Biochemist: An arginine stands out in a loop of our target, a DUF2690 domain-containing protein from Nocardia, at a site that mixes charged and hydrophobic residues. The starting design is a 94-residue minibinder.

Target sequence: MVLILLGLAACYGIDHWRQPDELGDAMAGRDFREANCHVDPQISESTTANPRFLLEIVKSERCGTAWAKITWLGPLDQQPAQIEATIYRMAAGPDGSDARDVQKVQKMDIRAAWTPMIRSGSRGSVCAVGLVEVDGERFKSPVALCD

Starting binder: MSEEEREKKLKKARKLYKRLAETYEDILYLDPEKLERFVDDMMESFEKEMEVYKDKEKAKKKLSKIIKKHGVPAAYRERVLKAAVEVVEIVLSL

Folding the sequences together gives this model.
Amino acid sequence: MVLILLGLAACYGIDHWRQPDELGDAMAGRDFREANCHVDPQISESTTANPRFLLEIVKSERCGTAWAKITWLGPLDQQPAQIEATIYRMAAGPDGSDARDVQKVQKMDIRAAWTPMIRSGSRGSVCAVGLVEVDGERFKSPVALCD
Amino acid sequence: MSEEEREKKLKKARKLYKRLAETYEDILYLDPEKLERFVDDMMESFEKEMEVYKDKEKAKKKLSKIIKKHGVPAAYRERVLKAAVEVVEIVLSL
């Protein structure tokens, strides 16, 4: 009985003490739907500072992650030639290479896209920027959206 | 209208409703089957009652019912409804 209890405590301790940063690190780079992080998503911040698109920072407390979504706000029968978003941890900046801190999406001929996830948690603010290209013109975030 | 014109309108409507569903996939649907059912419901209503959809207020009532049926969160219902009405306006040249 004692040996069984010690073994259970060791396994139990590993499972019970997993930190949000550890889970978010494991989820980084994955699509939120593949990881089932969409069951508890919360829109942390949103902006239409560029009126051509809606930019949102979405978080999953369950997964310890965040991702950016960009949505074209123009006519439904028009497609942007290109739509892009970047989500990044403020301290790392948008040009970082660590998948846990920066993720990007670029899609063609579509109205909405979202980035793979980055970790969230207590490691400081996350930020997002967006871009759409339509009719040969590029429309960018005038300022980063940060939570 | 001719059968050919009707089929062109139905194909265009399905294309645009699919775009709408894909644009809001992350808040409307958990899986591809639910996305397809949303599009099918929109198309069934539109196809069966196309003359009713020429009246914007009647179209709004029918579309709002379908949007609620598919569990669109209250915070997004007006936005999705406006886009669905836009599909009708484009397809029927209203």

Structural biologist: That arginine is the target's R111. The binder approaches it with helix 1, while the following loop lies against the target's F32 and K69, and helix 5 runs from the target's I43 to its L76. All structures and outcomes here are computed, and no experiment backs them.

Biochemist: We begin in the binder's helix 1, with R to P at position 19. What does the arginine touch?

Structural biologist: It hydrogen-bonds to the backbone of the target's L76 and rests against Q79 and R111. The substitution is predicted to diminish binding, and no reliable pose emerges. Proline cannot donate that hydrogen bond and probably disturbs the helix. The starting design remains the baseline, our best so far.

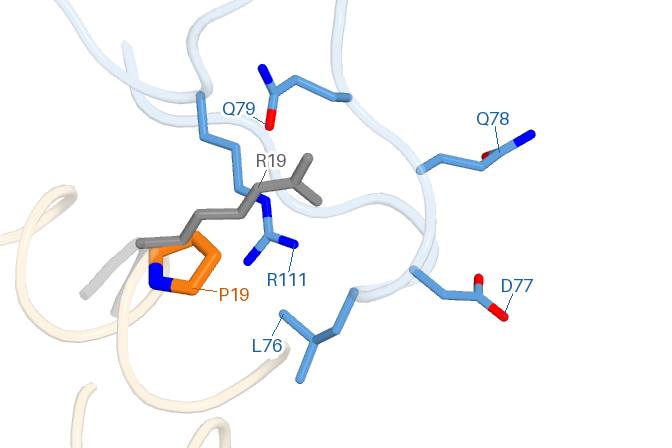
R to P at binder position 19, near the target's L76, D77 and R111, with the old side chain gray, the new one orange and target residues blue. Only one of the repeated predictions is pictured each time, with dashes for its possible hydrogen bonds; the text counts only contacts that most of the models share.

Biochemist: What about R to Y at position 79, in helix 5?

Structural biologist: The arginine only grazes the target's L54. Tyrosine is predicted to boost binding and joins the baseline. Its ring lies against the target's T48, L54 and L73, a largely hydrophobic patch that likely suits it better than a charge. Elsewhere, binder T23 gains a hydrogen bond to the target's R111, while binder E25 loses a salt bridge to the target's R33.

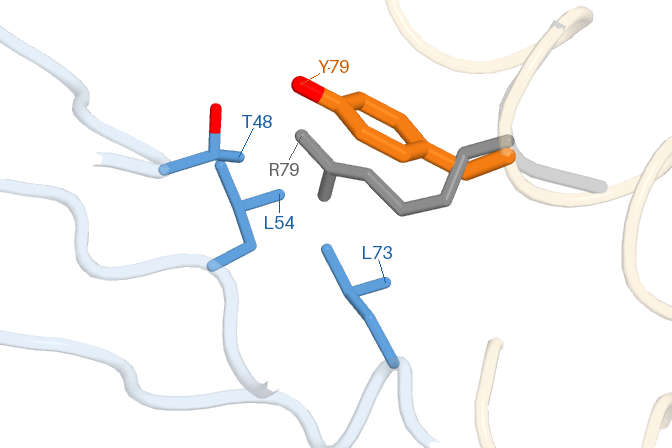
R to Y at position 79, with the old binder overlaid on the new pose, beside the target's T48, L54 and L73.

Biochemist: Back in helix 1, how does Y to R at position 24 fare?

Structural biologist: The tyrosine sits against T71, on a target strand. Arginine is expected to hurt badly, leaving no dependable pose. A flexible, charged chain may be a poor stand-in for a flat ring here.

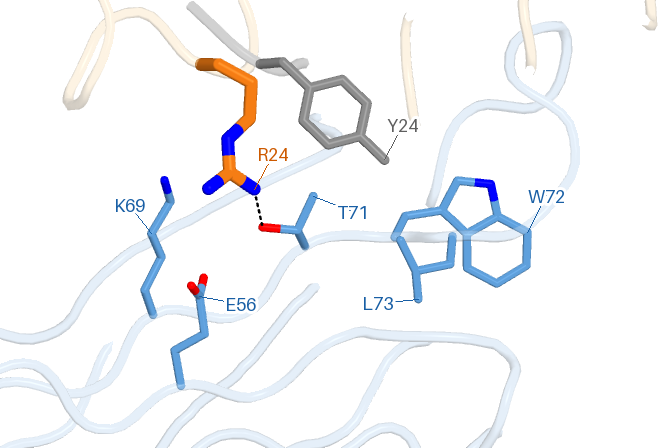
Y to R at position 24, with the target's E56, K69 and T71.

Biochemist: And Y to A at position 24?

Structural biologist: Starting from the same contact with T71, this is predicted to impair binding severely, again without a trustworthy pose. Alanine brings no charge, so losing the ring itself seems the likelier problem. Y24 stays.

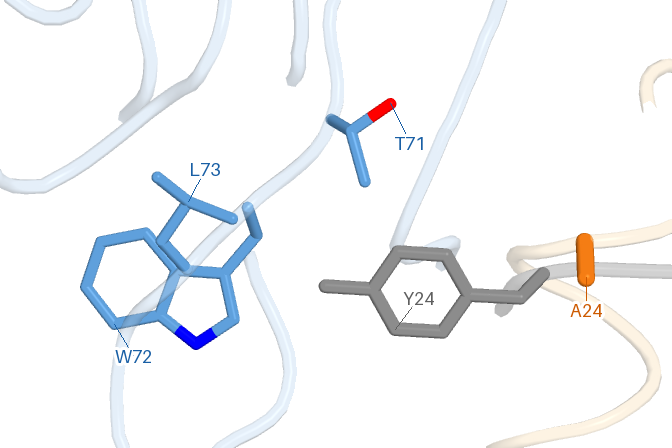
Y to A at position 24, with the target's T71, W72 and L73.

Biochemist: In the binder's loop, what comes of I to F at position 27?

Structural biologist: The isoleucine just brushes the target's K69. Predicted binding is about the same, so the baseline holds. Phenylalanine skims the target's E56, K69 and T71, apparently finding no snug place for its extra bulk.

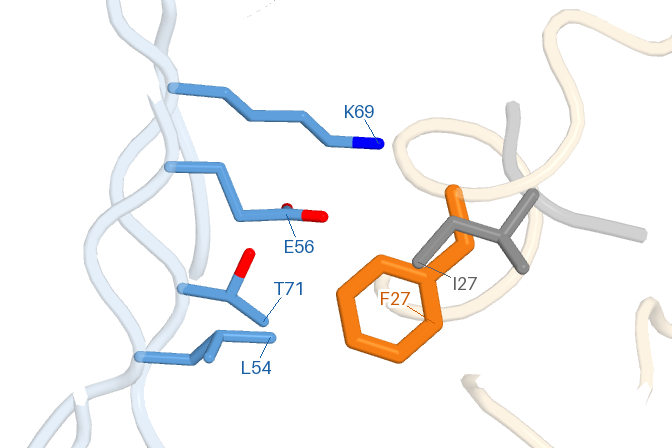
I to F at position 27, with the target's E56, K69 and T71.

Biochemist: The next step is T to Y at position 23, in helix 1.

Structural biologist: The threonine leans on the target's R111 and hydrogen-bonds to it. Tyrosine is expected to hurt a great deal, and the binder has no convincing placement. The stiff ring may be too bulky for this spot.

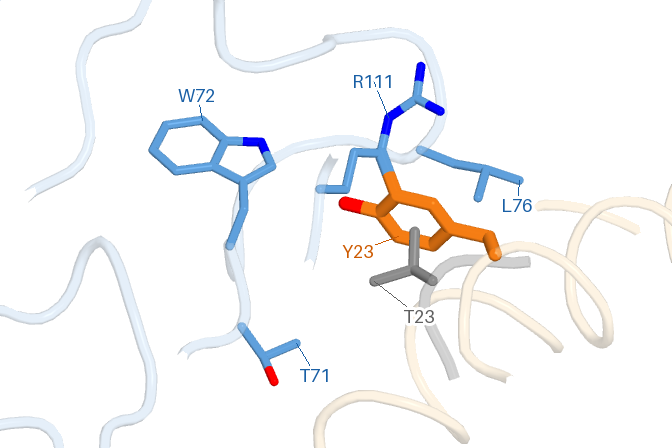
T to Y at position 23, with the target's T71, W72 and R111.

Biochemist: What happens with R to E at position 19?

Structural biologist: The arginine bonds to the target's L76 backbone, close to the like charge of R111. Reversing its charge is predicted to diminish binding. Glutamate does form a salt bridge with R111, but the bond to L76 goes, as does the one from binder T23 to R111. Those hydrogen bonds may be worth more than the charge pair, and R19 stays.

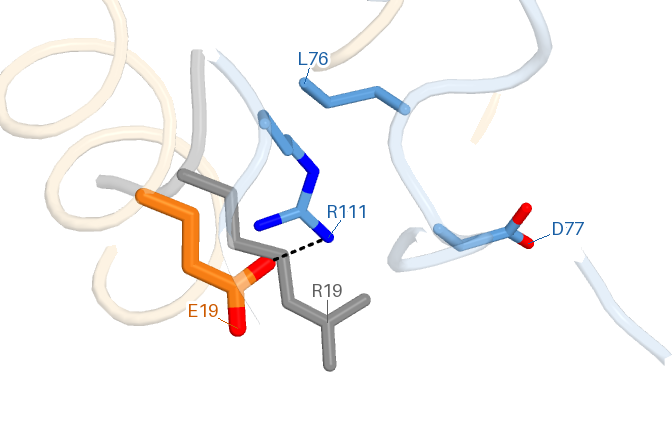
R to E at position 19, with the target's L76, D77 and R111.

Biochemist: A turn earlier in that helix, how about L to V at position 16?

Structural biologist: The leucine has only a glancing contact with the target's L76. Valine is predicted to impair binding sharply, with no reliable pose. The contacts don't explain this, though valine's branching near the backbone could weaken the helix.

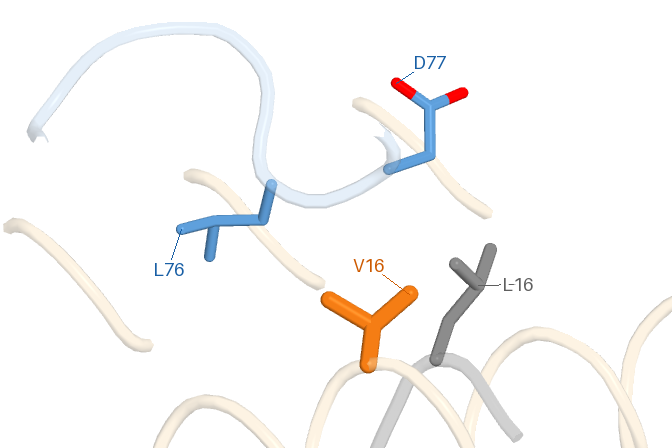
L to V at position 16, with the target's L76 and D77.

Biochemist: In helix 5, what does Y to R at position 76 do?

Structural biologist: The binder's tyrosine lies against the target's I43, L54 and E56, and hydrogen-bonds to E56. Arginine is expected to help, and it enters the baseline. It keeps contact with I43 and makes a salt bridge with E56, which plausibly outweighs the positive charge of the target's K69 nearby. Binder I27 and L30 also settle against the target's I43 and H38, respectively, and binder T23 trades its bond to R111 for a backbone hydrogen bond to K69.

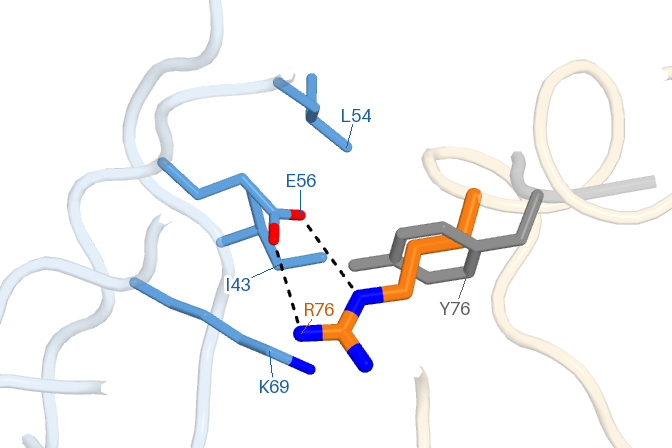
Y to R at position 76, with the target's I43, L54, E56 and K69.

Biochemist: Further along that helix comes A to V at position 83.

Structural biologist: The alanine scarcely reaches the target's L76. This substitution is predicted to diminish binding greatly. Valine does press against L76, but binder E86 no longer rests on that leucine. The extra bulk may prop the helix away from the target's loop.

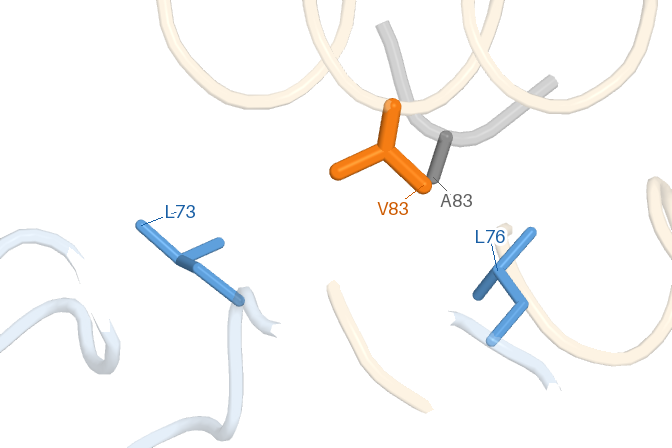
A to V at position 83, with the target's L73 and L76.

Biochemist: What about Y to R at position 79, restoring the original residue?

Structural biologist: The tyrosine covers the target's T48, L54 and L73. Reverting is expected to hurt substantially. Of those residues, arginine touches only L54, and binder Y24 and I27 come away from the target's T71 and I43. Small gains elsewhere don't appear to compensate, suggesting that the ring helps seat the wider interface. Y79 stays.

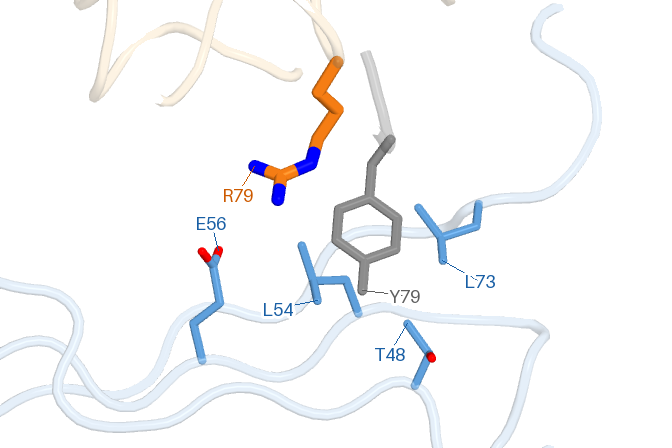
Y to R at position 79, with the target's T48, L54 and L73.

Biochemist: And I to L at position 90, also in helix 5?

Structural biologist: The isoleucine makes faint contact with the target's L76. Predicted binding hardly moves, so I90 is kept. Leucine only brushes the target's L76 and D77, and binder I27 slips off the target's I43. Position 90 looks peripheral enough to accept either shape.

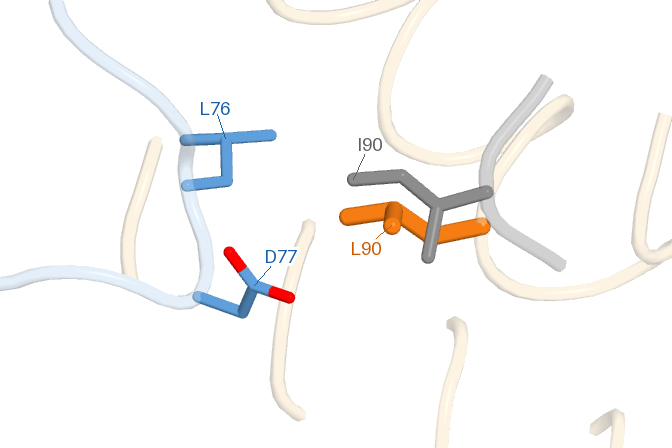
I to L at position 90, with the target's L76 and D77.

Biochemist: Returning to the loop, how does D to W at position 26 go?

Structural biologist: The aspartate nestles against the target's F32, K69 and W114, forming a salt bridge with K69. Tryptophan is predicted to impair binding heavily. It holds no lasting contact with the target. Binder Y29 now meets the target's F32 and P41, but binder T23, I27 and L30 lose their holds. The small acid probably anchors the whole loop.

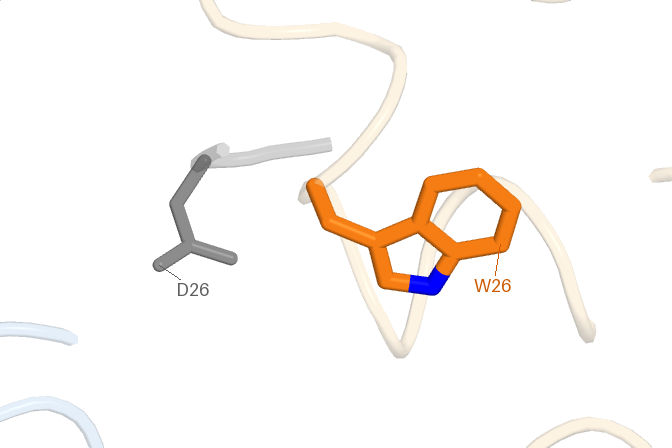
D to W at position 26, with the old binder overlaid on the new pose.

Biochemist: What of Y to N at position 24?

Structural biologist: The ring still rests on the target's T71 in the baseline. Asparagine is expected to hurt considerably. It loses T71 and merely grazes the target's K69. Charged, tiny and small polar replacements all fare poorly, which points to a need for the ring's broad surface, whether against the target or within the binder.

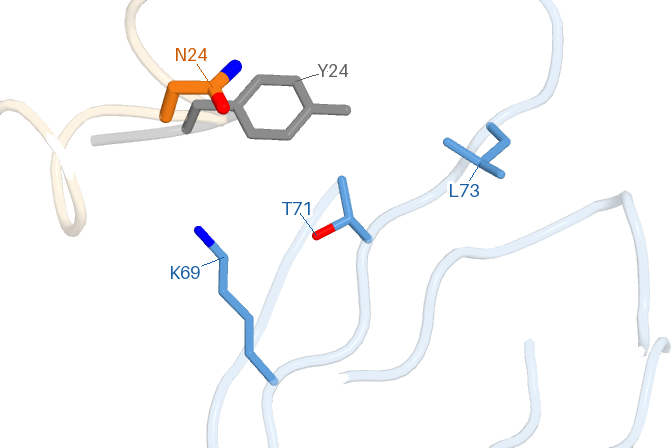
Y to N at position 24, with the target's K69, T71 and L73.

Biochemist: And T to Q at position 23?

Structural biologist: The threonine now makes a backbone hydrogen bond to the target's K69. Glutamine is predicted to improve binding and becomes part of the baseline. It keeps that bond, adds hydrogen bonds to the target's W72 backbone and R111, and lies against R111. It seems to have the reach that threonine lacks, while being slimmer and more flexible than tyrosine.

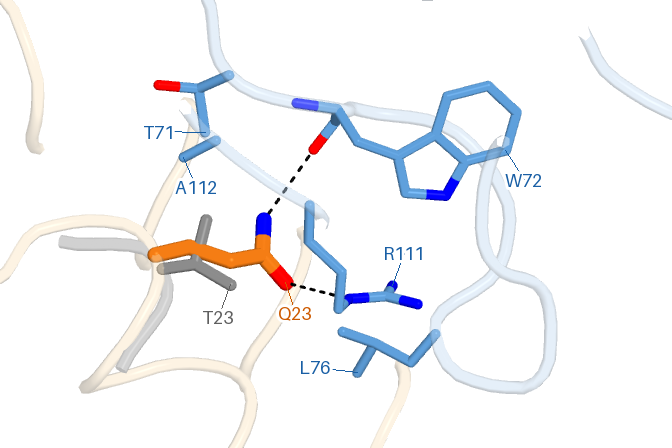
T to Q at position 23, with the target's W72, R111 and A112.

Biochemist: Which design comes out best overall?

Structural biologist: The one carrying R to Y at position 79, Y to R at position 76 and T to Q at position 23. It is predicted to boost binding greatly over the start, and its modelled interface is a confident one.

Final binder: MSEEEREKKLKKARKLYKRLAEQYEDILYLDPEKLERFVDDMMESFEKEMEVYKDKEKAKKKLSKIIKKHGVPAARREYVLKAAVEVVEIVLSL

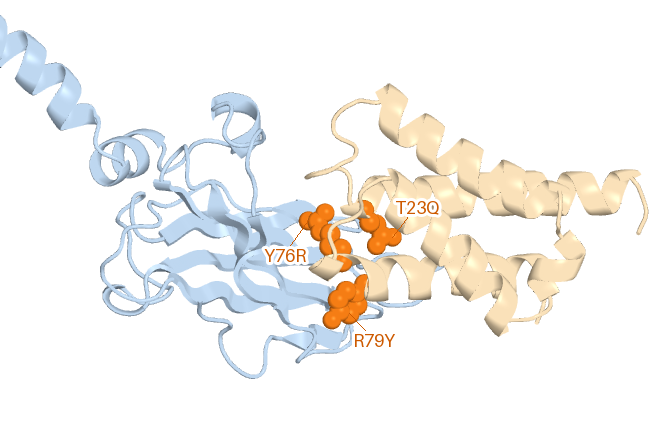
The final complex, with the target pale blue, the binder pale orange and the side chains that differ from the start as orange spheres.

Biochemist: So what does this target want from a binder?

Structural biologist: In helix 5, the predictions favor an aromatic ring at binder position 79 over the target's T48, L54 and L73, and an arginine at 76 paired with the target's E56. In helix 1, they favor a slender hydrogen-bonding side chain at 23 for the target's W72 and R111, tyrosine at 24 on the target's T71, and arginine at 19 reaching the target's L76 backbone. The loop is best served by a small acid at 26 facing the target's K69. Binder E86 also holds the target's L76 backbone, though no step tests it.

They disfavor large rings at 23 and 26, giving up the ring at 24 or 79, proline or glutamate at 19, and valine at 16 or 83, even though the original residues at those two positions hardly touch the target. Positions 27 and 90 tolerate the hydrophobic swaps tried, with no predicted gain.